Every structure and every outcome here is computed, with nothing measured at the bench, so take each statement about binding as a prediction.

Target, 4-vinyl reductase from Chloroflexota: MTGQQESGYLYPNKMARIHVLSIEETIGHAAMMAVFETAKIPPELYPPANNFAKGFDFAYYGAIGATLEKMYGPRGERGLMLHAGRAAFDDGLAQYGGALGTSELAFKAIPTAAKLKIGIMAVAEAFNKFSDQLTEVSEESDHFVYTIRRCPACWGRTSPRPVCATTIGLLEAAFKWVSGGALFDITEVECIAMGHAACVFHVGKTPVAQSTGENED
Starting binder, a 65-residue minibinder: MAEDLSKIDKAIILYVKKIQDFFIHFFGDDDDDDDVREIIRRMFASLVERLLAENDDDDDDDDDD

This is the structural model for those sequences.
């Protein structure tokens, strides 16, 4: 087996660090070391550095997901990726305390769609500025379209299904924060791993009805 | 037309400022990278300008047909 071929496209070390460490919290240290070994990620990249330099190659990022899919199946990998995506925002939110959309009374005057637009544009622009990810946002009447043309999560992967659930988790947490606690439908409708030209996400503007936690079904 | 800041526009500016502060905290390591903090400030200044222009547009050329 040859070593993992690098892509030359780089992700911020700290974002990769949050990704790796949040997954490790779920699967344990020994399993994460097995992931690095199986994926042939150089051991000096563990843990990814705690800085925002672009130092973590997309091929290693994609290989983590591919290896987790082999170890835990597609549903297990999806759950780990959703969790890791949420963690990217949740760690920052723990330090900032509380939901943004309800932190000031004046914010209630801002339409929800505007809060969501601000949030999704900010997220996309941050990845474009601080990584080699290429991300675009456009808007439809009932959803946003979040398009990644160069994507670390699916780099080097081939799949009959979308595999970029870490982006879904990230957008879910971001929208929850900017809206003041609401959840929204987010789906990956195209994925480069499936043979499409880009990873395309539809991000709904209408909050989904939340169960009370004591579901009657 | 762009001379007035409505209550909504003022709320949007404060709202974006809160997001900017979060991004500065999250992406700007303390004192190590003033360039990152400046990039974030410029990013959000551009976002605010775009959002306020969209909110102030009461003339709708698309619907005059």
């Amino acid at each position: 087996m040859t070593g993992q071929q690098e892509s030359g496209y780089l992700y911020p070390n700290k974002m990769a660090r949050i990704h790796v460490l949040s997954i490790e919290e779920t699967i344990g240290h020994a399993a994460m070391m097995a992931v690095f070994e199986t994926a042939k990620i150089p051991p000096e990249l563990y843990p990814p550095a705690n800085n925002f330099a672009k130092g973590f190659d997309f091929a290693y990022y994609g290989a983590i997901g591919a290896t987790l899919e082999k170890m835990y199946g597609p549903r297990g990998e999806r759950g780990l990726m959703l969790h890791a995506g949420r963690a990217a925002f949740d760690d920052g939110l723990a330090q900032y305390g509380g939901a943004l959309g309800t932190s000031e009374l004046a914010f209630k005057a801002i339409p929800t769609a505007a809060k969501l637009k601000i949030g999704i544009m900010a997220v996309a622009e941050a990845f474009n500025k601080f990584s080699d990810q290429l991300t675009e946002v456009s808007e439809e009447s009932d959803h946003f379209v979040y398009t990644i043309r160069r994507c670390p999560a699916c780099w080097g992967r081939t799949s009959p299904r979308p595999v970029c659930a870490t982006t879904i988790g990230l957008l879910e947490a971001a929208f929850k924060w900017v809206s003041g606690g609401a959840l929204f439908d987010i789906t990956e409708v195209e994925c480069i791993a499936m043979g499409h030209a880009a990873c395309v996400f539809h991000v709904g503007k209408t909050p989904v009805a939340q169960s009370t936690g004591e579901n009657e079904d | 037309m762009a001379e007035d800041l409505s209550k909504i526009d003022k709320a949007i500016i404060l709202y974006v400022k809160k997001i900017q502060d979060f991004f500065i905290h999250f992406f700007g390591d303390d004192d190590d990278d003033d360039d990152v903090r400046e990039i974030i400030r410029r990013m959000f200044a551009s976002l605010v300008e775009r959002l306020l222009a969209e909110n102030d547009d009461d003339d709708d050329d698309d619907d005059d047909d």

## Step 1: Tyr15Arg and Leu47Ile

What happens if the binder swaps Tyr15Arg on helix 1 and Leu47Ile on helix 2 together? The pair is predicted to be strongly damaging, so the start remains the best design so far. Tyr15 lies against the target's Leu100, Phe107, Ile110, Lys115, Ile118 and Val178, and its side chain hydrogen-bonds to the backbone of Val178. Leu47 touches the target's Met121. With both swaps, the model cannot place the binder reliably, so there are no new contacts to read. A positive charge beside Lys115 may contribute, but the pair doesn't separate the two swaps.

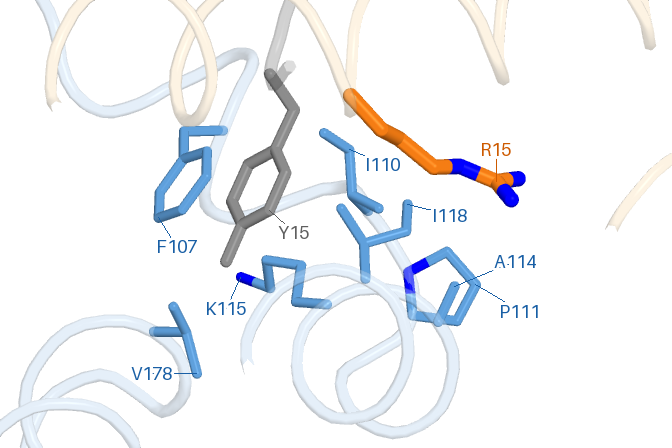
Tyr15Arg near the target's Phe107, Ile110, Lys115, Ile118 and Val178, with the old side chain gray, the new one orange and the target's residues blue. These views use one predicted model apiece and draw its polar contacts as dashes; some don't hold up in repeat predictions, and the text doesn't count them.

## Step 2: Ala11Gly

Ala11, on helix 1, carries a single methyl group. Does Ala11Gly matter? It comes out behind in the prediction, and the start stays in place. Ala11 rests on the target's Ala106 and Ile110; Gly11 makes only faint contact there. Elsewhere, the binder's Tyr15 loses its contact with Val178, and His25 loses a hydrogen bond to Gln95. The likely reason is the loss of a small but useful piece of nonpolar surface.

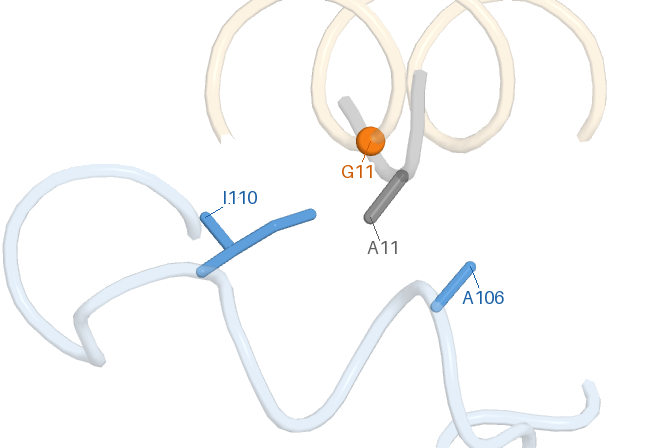
Ala11Gly beside the target's Ala106 and Ile110.

## Step 3: Leu47Ile

Now take Leu47Ile alone, on helix 2. How does it fare? It scores above the start and becomes the best design so far. Leu47 meets only the target's Met121, whereas Ile47 meets Ile118, Met121 and Ala122. Nearby, the binder's Met43 gains Lys129 and Leu51 gains Lys117, while Lys18 gives up its salt bridge with Glu104 and His25 its contact with Gln95. The broader nonpolar contact at position 47 probably outweighs those losses. The result also shifts suspicion for the first step toward Arg15.

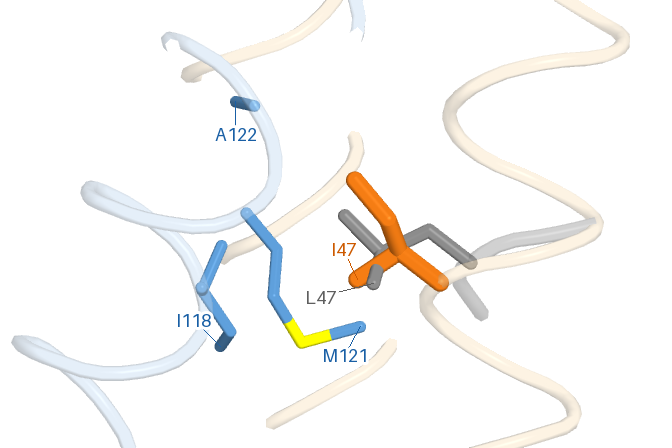
Leu47Ile with the target's Ile118, Met121 and Ala122.

## Step 4: Ile8Leu and Tyr15Leu

Can helix 1 take two leucines, through Ile8Leu and Tyr15Leu? The pair scores below the best design so far and is not kept. Leu8 gains contact with the target's Ile110, where Ile8 only grazes Ala109. Leu15 keeps Phe107, Ile110, Lys115, Ile118 and Val178 and adds Leu100, but loses Thr102 and the hydrogen bond to Val178's backbone. Leucine's side chain cannot hydrogen-bond, which may explain the drop, though the two swaps are not tested apart.

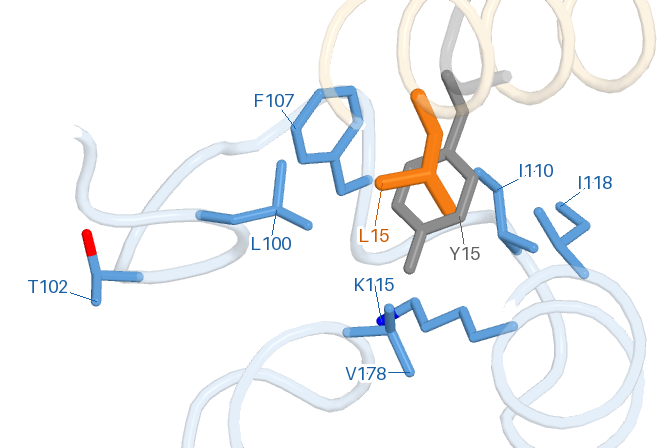
Tyr15Leu among the target's Leu100, Phe107, Ile110, Lys115, Ile118 and Val178.

## Step 5: Phe27Trp and Met43Val

What if Phe27 on helix 1 becomes a larger aromatic while Met43 on helix 2 becomes smaller: Phe27Trp with Met43Val? This lands far below the best design so far, which stands. Phe27 sits against the target's Phe52, Ala126 and Phe130. Trp27 keeps Phe52 but trades the other two for Met15, Ala88, Phe89 and Phe127, with a side-chain hydrogen bond to Ala88's backbone. Val43 keeps Glu125 and Lys129 but loses Ala126. Tryptophan's extra bulk may not suit the original site; the pair leaves blame unassigned.

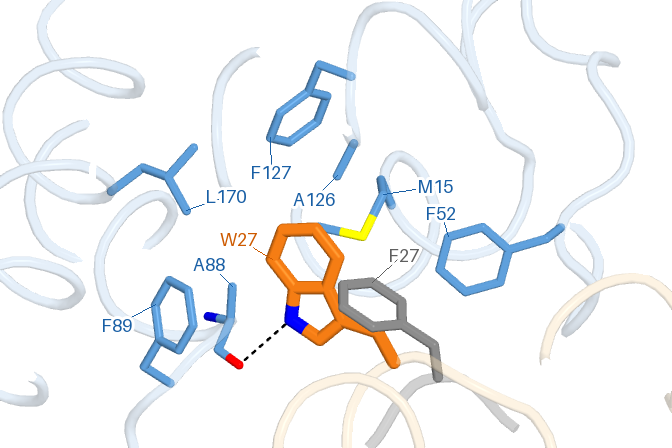
Phe27Trp near the target's Met15, Phe52, Ala88, Phe89 and Ala126, with the old binder laid onto the new pose.

## Step 6: Tyr15His and Glu54Arg

Does position 15 accept a smaller ring, and position 54 on helix 2 a reversed charge? Tyr15His and Glu54Arg together are predicted to be tolerated, about level with the best design so far, which is unchanged. His15 loses the target's Thr102, Lys115 and Ile118, but gains Leu100 and keeps the side-chain hydrogen bond to Val178's backbone. Glu54 has a salt bridge with Lys117 and an unfavorable like charge near Glu139; Arg54 settles on nothing in the target. Keeping that hydrogen bond may help offset the losses.

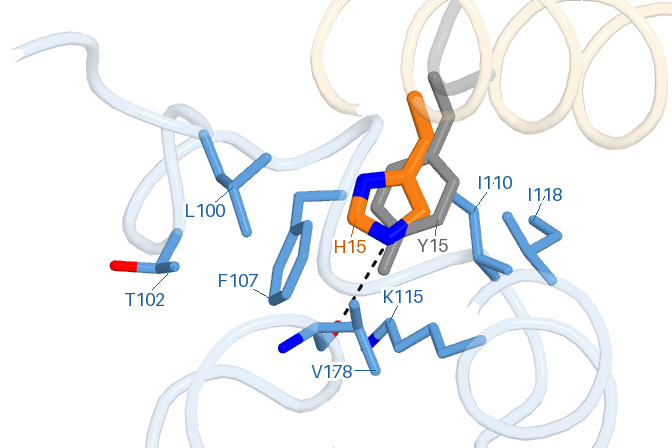
Tyr15His with the target's Leu100, Phe107, Ile110, Lys115, Ile118 and Val178.

## Step 7: Asp21Trp and Phe27Arg

Two helix 1 positions change character here: Asp21Trp and Phe27Arg. What follows? The pair is predicted to be severely damaging, and the best design so far is retained. Asp21 only brushes the target's Tyr96, while Phe27 fills a nonpolar site of Phe52, Ala126 and Phe130. The new complex has no dependable placement. Putting a charge among those nonpolar residues is a plausible cause, but Trp21 cannot be cleared.

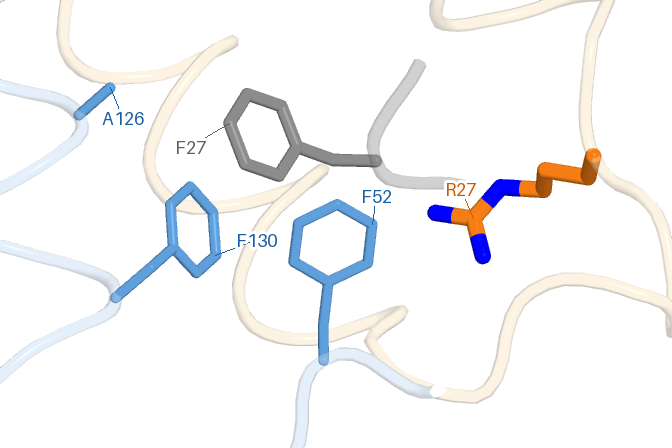
Phe27Arg near the target's Phe52, Ala126 and Phe130, with the variant laid onto the earlier design's pose.

## Step 8: Phe44Val and Leu51Glu

On helix 2, can Phe44Val be combined with Leu51Glu, which sets an acid near a lysine? The combination falls far below the best design so far and is dropped. Glu51 does form a salt bridge with the target's Lys117 and still touches Ile118. Val44, however, loses Phe44's contact with Ala122. One new salt bridge evidently doesn't rescue the pair, perhaps because nonpolar side chains are reduced at both positions.

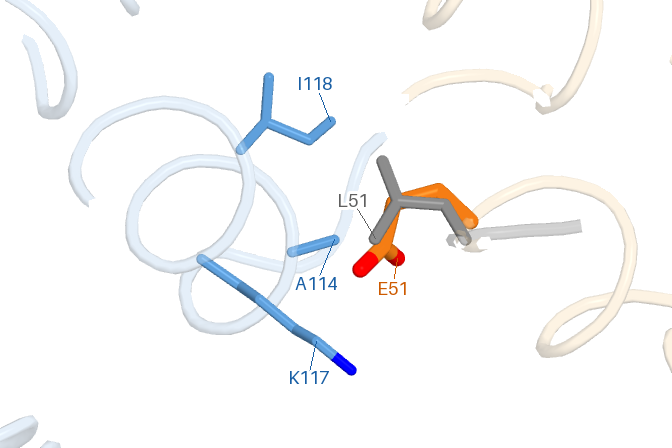
Leu51Glu with the target's Ala114, Lys117 and Ile118.

## Step 9: Ile19Ser and Ile40Tyr

What do Ile19Ser on helix 1 and Ile40Tyr on helix 2 do together? They come out far behind in the prediction, leaving the best design so far as it was. Ile19 touches the target's Trp177, and Ile40 touches Phe130. The variant has no trustworthy pose, so its contacts explain little. Small, polar serine is a poor match for Trp177, but Tyr40 may be equally responsible.

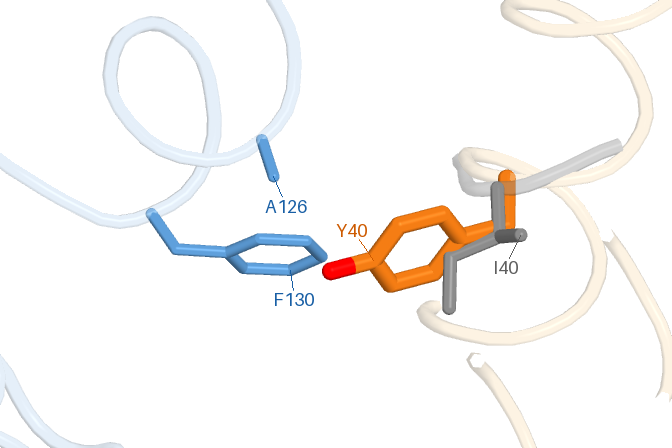
Ile40Tyr near the target's Ala126 and Phe130, with the variant laid onto the earlier design's pose.

## Step 10: Lys18Gly and Arg50Tyr

Can the binder spare two long, charged side chains, with Lys18Gly on helix 1 and Arg50Tyr on helix 2? The prediction puts this pair far below the best design so far, which carries on. Lys18 lies along the target's Phe107, and Arg50 along Met121. Again the model settles on no reliable placement. Glycine removes the whole side chain at 18, a possible cause, but nothing separates it from Tyr50.

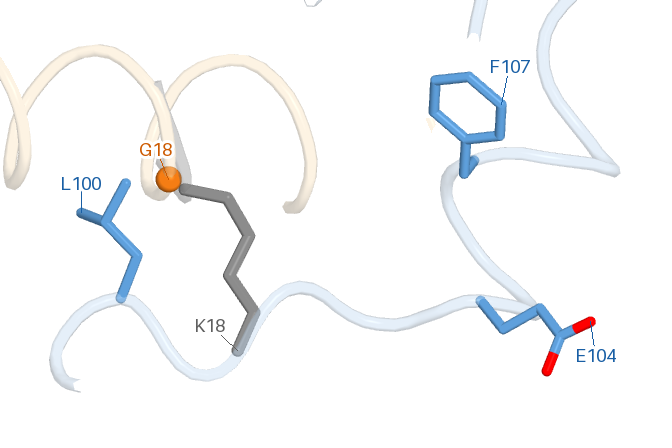
Lys18Gly beside the target's Leu100, Glu104 and Phe107.

## Step 11: Phe22Thr and Val36Asn

Two nonpolar residues turn polar: Phe22Thr on helix 1 and Val36Asn at the start of helix 2. Does the target object? No: the pair is predicted to be advantageous and becomes the best design so far. Thr22 keeps the target's Leu93, Tyr96 and Trp177, gains Gly97, and loses Phe89 and Gly92. Asn36 still touches Phe130. On helix 1, Ile19 gains Leu100, Phe23 gains Leu93 and Phe26 gains Lys14. These gains may help, but the contacts don't show which swap matters.

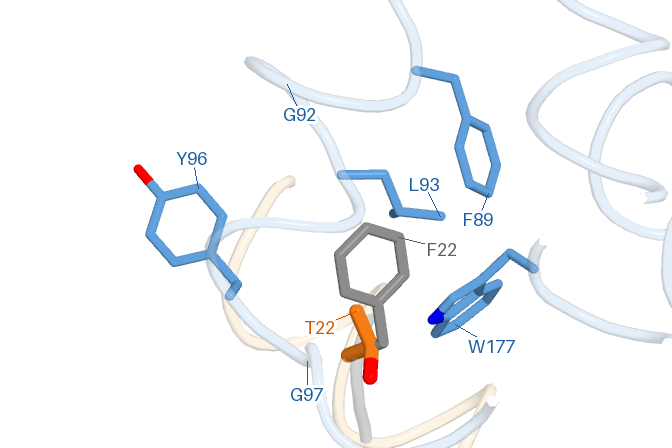
Phe22Thr among the target's Phe89, Gly92, Leu93, Tyr96, Gly97 and Trp177.

## Step 12: Leu51Tyr and Glu54Asp

Would an aromatic at 51 and a shorter acid at 54 change anything on helix 2? Leu51Tyr with Glu54Asp scores about the same as the best design so far, which stays. Tyr51 swaps the target's Ile118 for Ala114 and keeps Lys117. Asp54 keeps the salt bridge with Lys117 and also rests against it. The retained charge pairing and the even exchange at 51 fit a neutral result.

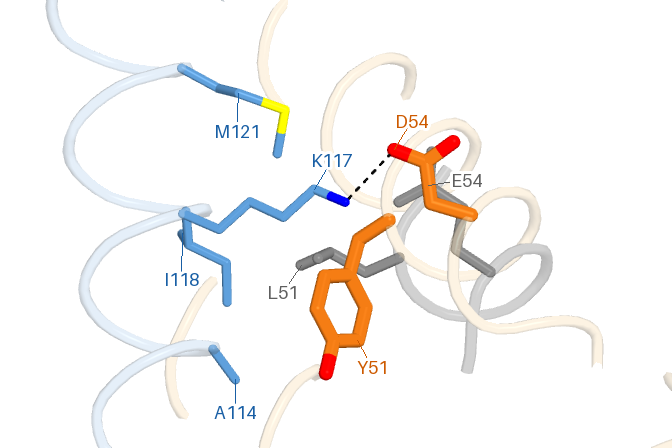
Leu51Tyr and Glu54Asp near the target's Ala114, Lys117, Ile118 and Met121.

## Step 13: Phe26Met and Phe44Leu

Can flexible or smaller nonpolar side chains replace two phenylalanines, Phe26Met on helix 1 and Phe44Leu on helix 2? The pair comes out behind, and the best design so far holds. Phe26 touches the target's Lys14, Met15, Ile18, Phe52, Gly92, Leu93 and Tyr96; Met26 keeps only Phe52, Gly92 and Leu93. Leu44 has just a light touch on Ala122. New contacts, including a salt bridge from Lys18 to Glu104, don't make up the difference. Lost aromatic surface is a likely factor, with the shares unknown.

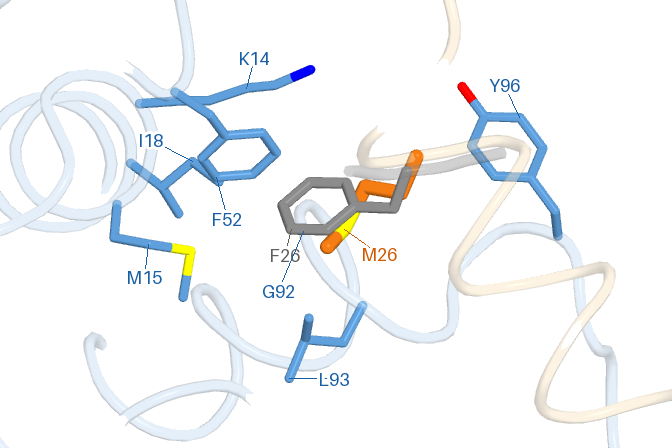
Phe26Met with the target's Lys14, Met15, Ile18, Phe52, Leu93 and Tyr96.

## Step 14: His25Lys

Is His25, on helix 1, particular about its chemistry? His25Lys is predicted to be tolerated, with no real change, so the best design so far is not replaced. Histidine and lysine both contact the target's Tyr96, and no other contact shifts. That preserved contact fits the flat result.

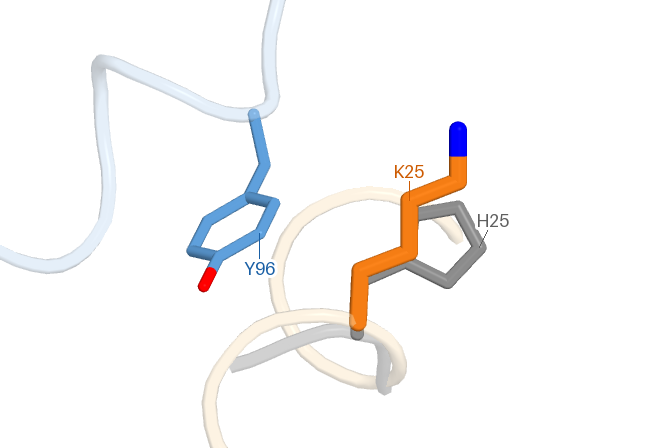
His25Lys beside the target's Tyr96.

## Step 15: Ile47Ala

Return to helix 2: how much of Ile47 is needed? Ile47Ala scores below the best design so far and is set aside. Ile47 touches the target's Ile118, Met121 and Ala122, while Ala47 holds none of them steadily. Leu14 gains Glu104 on the other helix, without rescuing the design. Alanine is probably too small here.

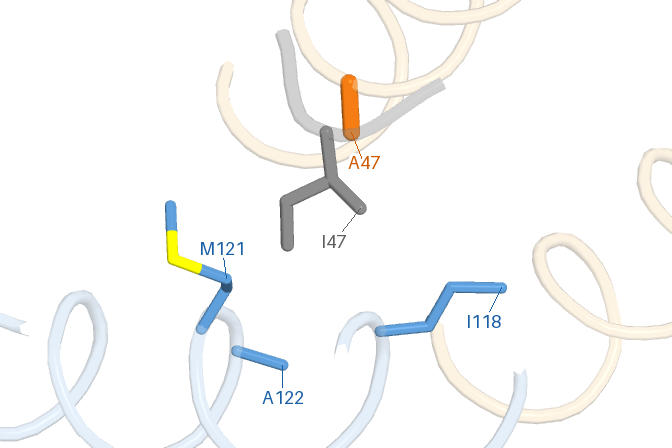
Ile47Ala near the target's Ile118, Met121 and Ala122.

## Step 16: Met43Ile and Leu51Met

Finally, what comes of reshaping two nonpolar side chains on helix 2, Met43Ile and Leu51Met? Together they score above the best design so far and take its place. Ile43 keeps the target's Glu125 and Lys129 but loses Ala126. Met51 keeps Lys117 and Ile118 and adds Ala114. The longer reach of methionine may help, though the swaps are not separated.

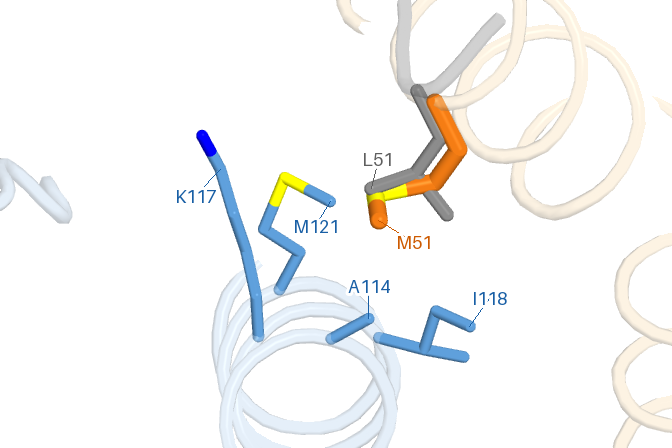
Leu51Met with the target's Ala114, Lys117, Ile118 and Met121.

## What this target wants from a binder

The last design is the best overall, and is predicted to be far better than the start. It carries Phe22Thr, Val36Asn, Met43Ile, Leu47Ile and Leu51Met.

Final binder: MAEDLSKIDKAIILYVKKIQDTFIHFFGDDDDDDDNREIIRRIFASIVERMLAENDDDDDDDDDD

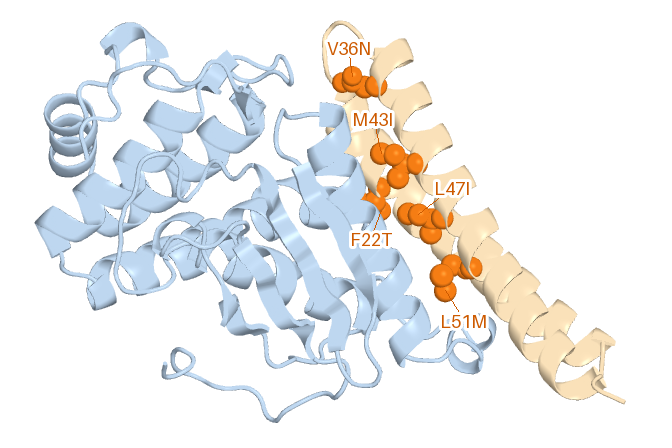
The whole final complex, with the target pale blue, the binder pale orange and the side chains that differ from the start shown as orange spheres.

So what do the predictions favor? The clearest lessons come from single swaps. Position 47 wants a nonpolar side chain with enough bulk to reach Ile118, Met121 and Ala122: isoleucine does better than leucine or alanine. Position 11 prefers alanine to glycine against Ala106 and Ile110. Position 25 takes histidine or lysine beside Tyr96.

Other lessons are less certain, because the swaps came in pairs. Position 15 seems to want a ring that can hydrogen-bond to Val178's backbone: tyrosine serves, histidine is tolerated, and the pairs with leucine or arginine fall behind. Phenylalanine looks safest at 26, 27 and 44, facing largely nonpolar surface; every pair that replaces one scores lower. At 51, methionine appears in a winning pair, tyrosine in a neutral one and glutamate in a losing one, which hints at reach and nonpolar character over added charge. Position 54 is forgiving, so its salt bridge with Lys117 may not be essential.

Polar residues are not barred: threonine at 22 and asparagine at 36 arrive together in a better design. What the predictions advise against is charge at 15 or 27, and shrinking side chains that fill nonpolar contacts. Positions 18, 19, 40 and 50 deserve caution, since the pairs that alter them fail without revealing which swap is at fault.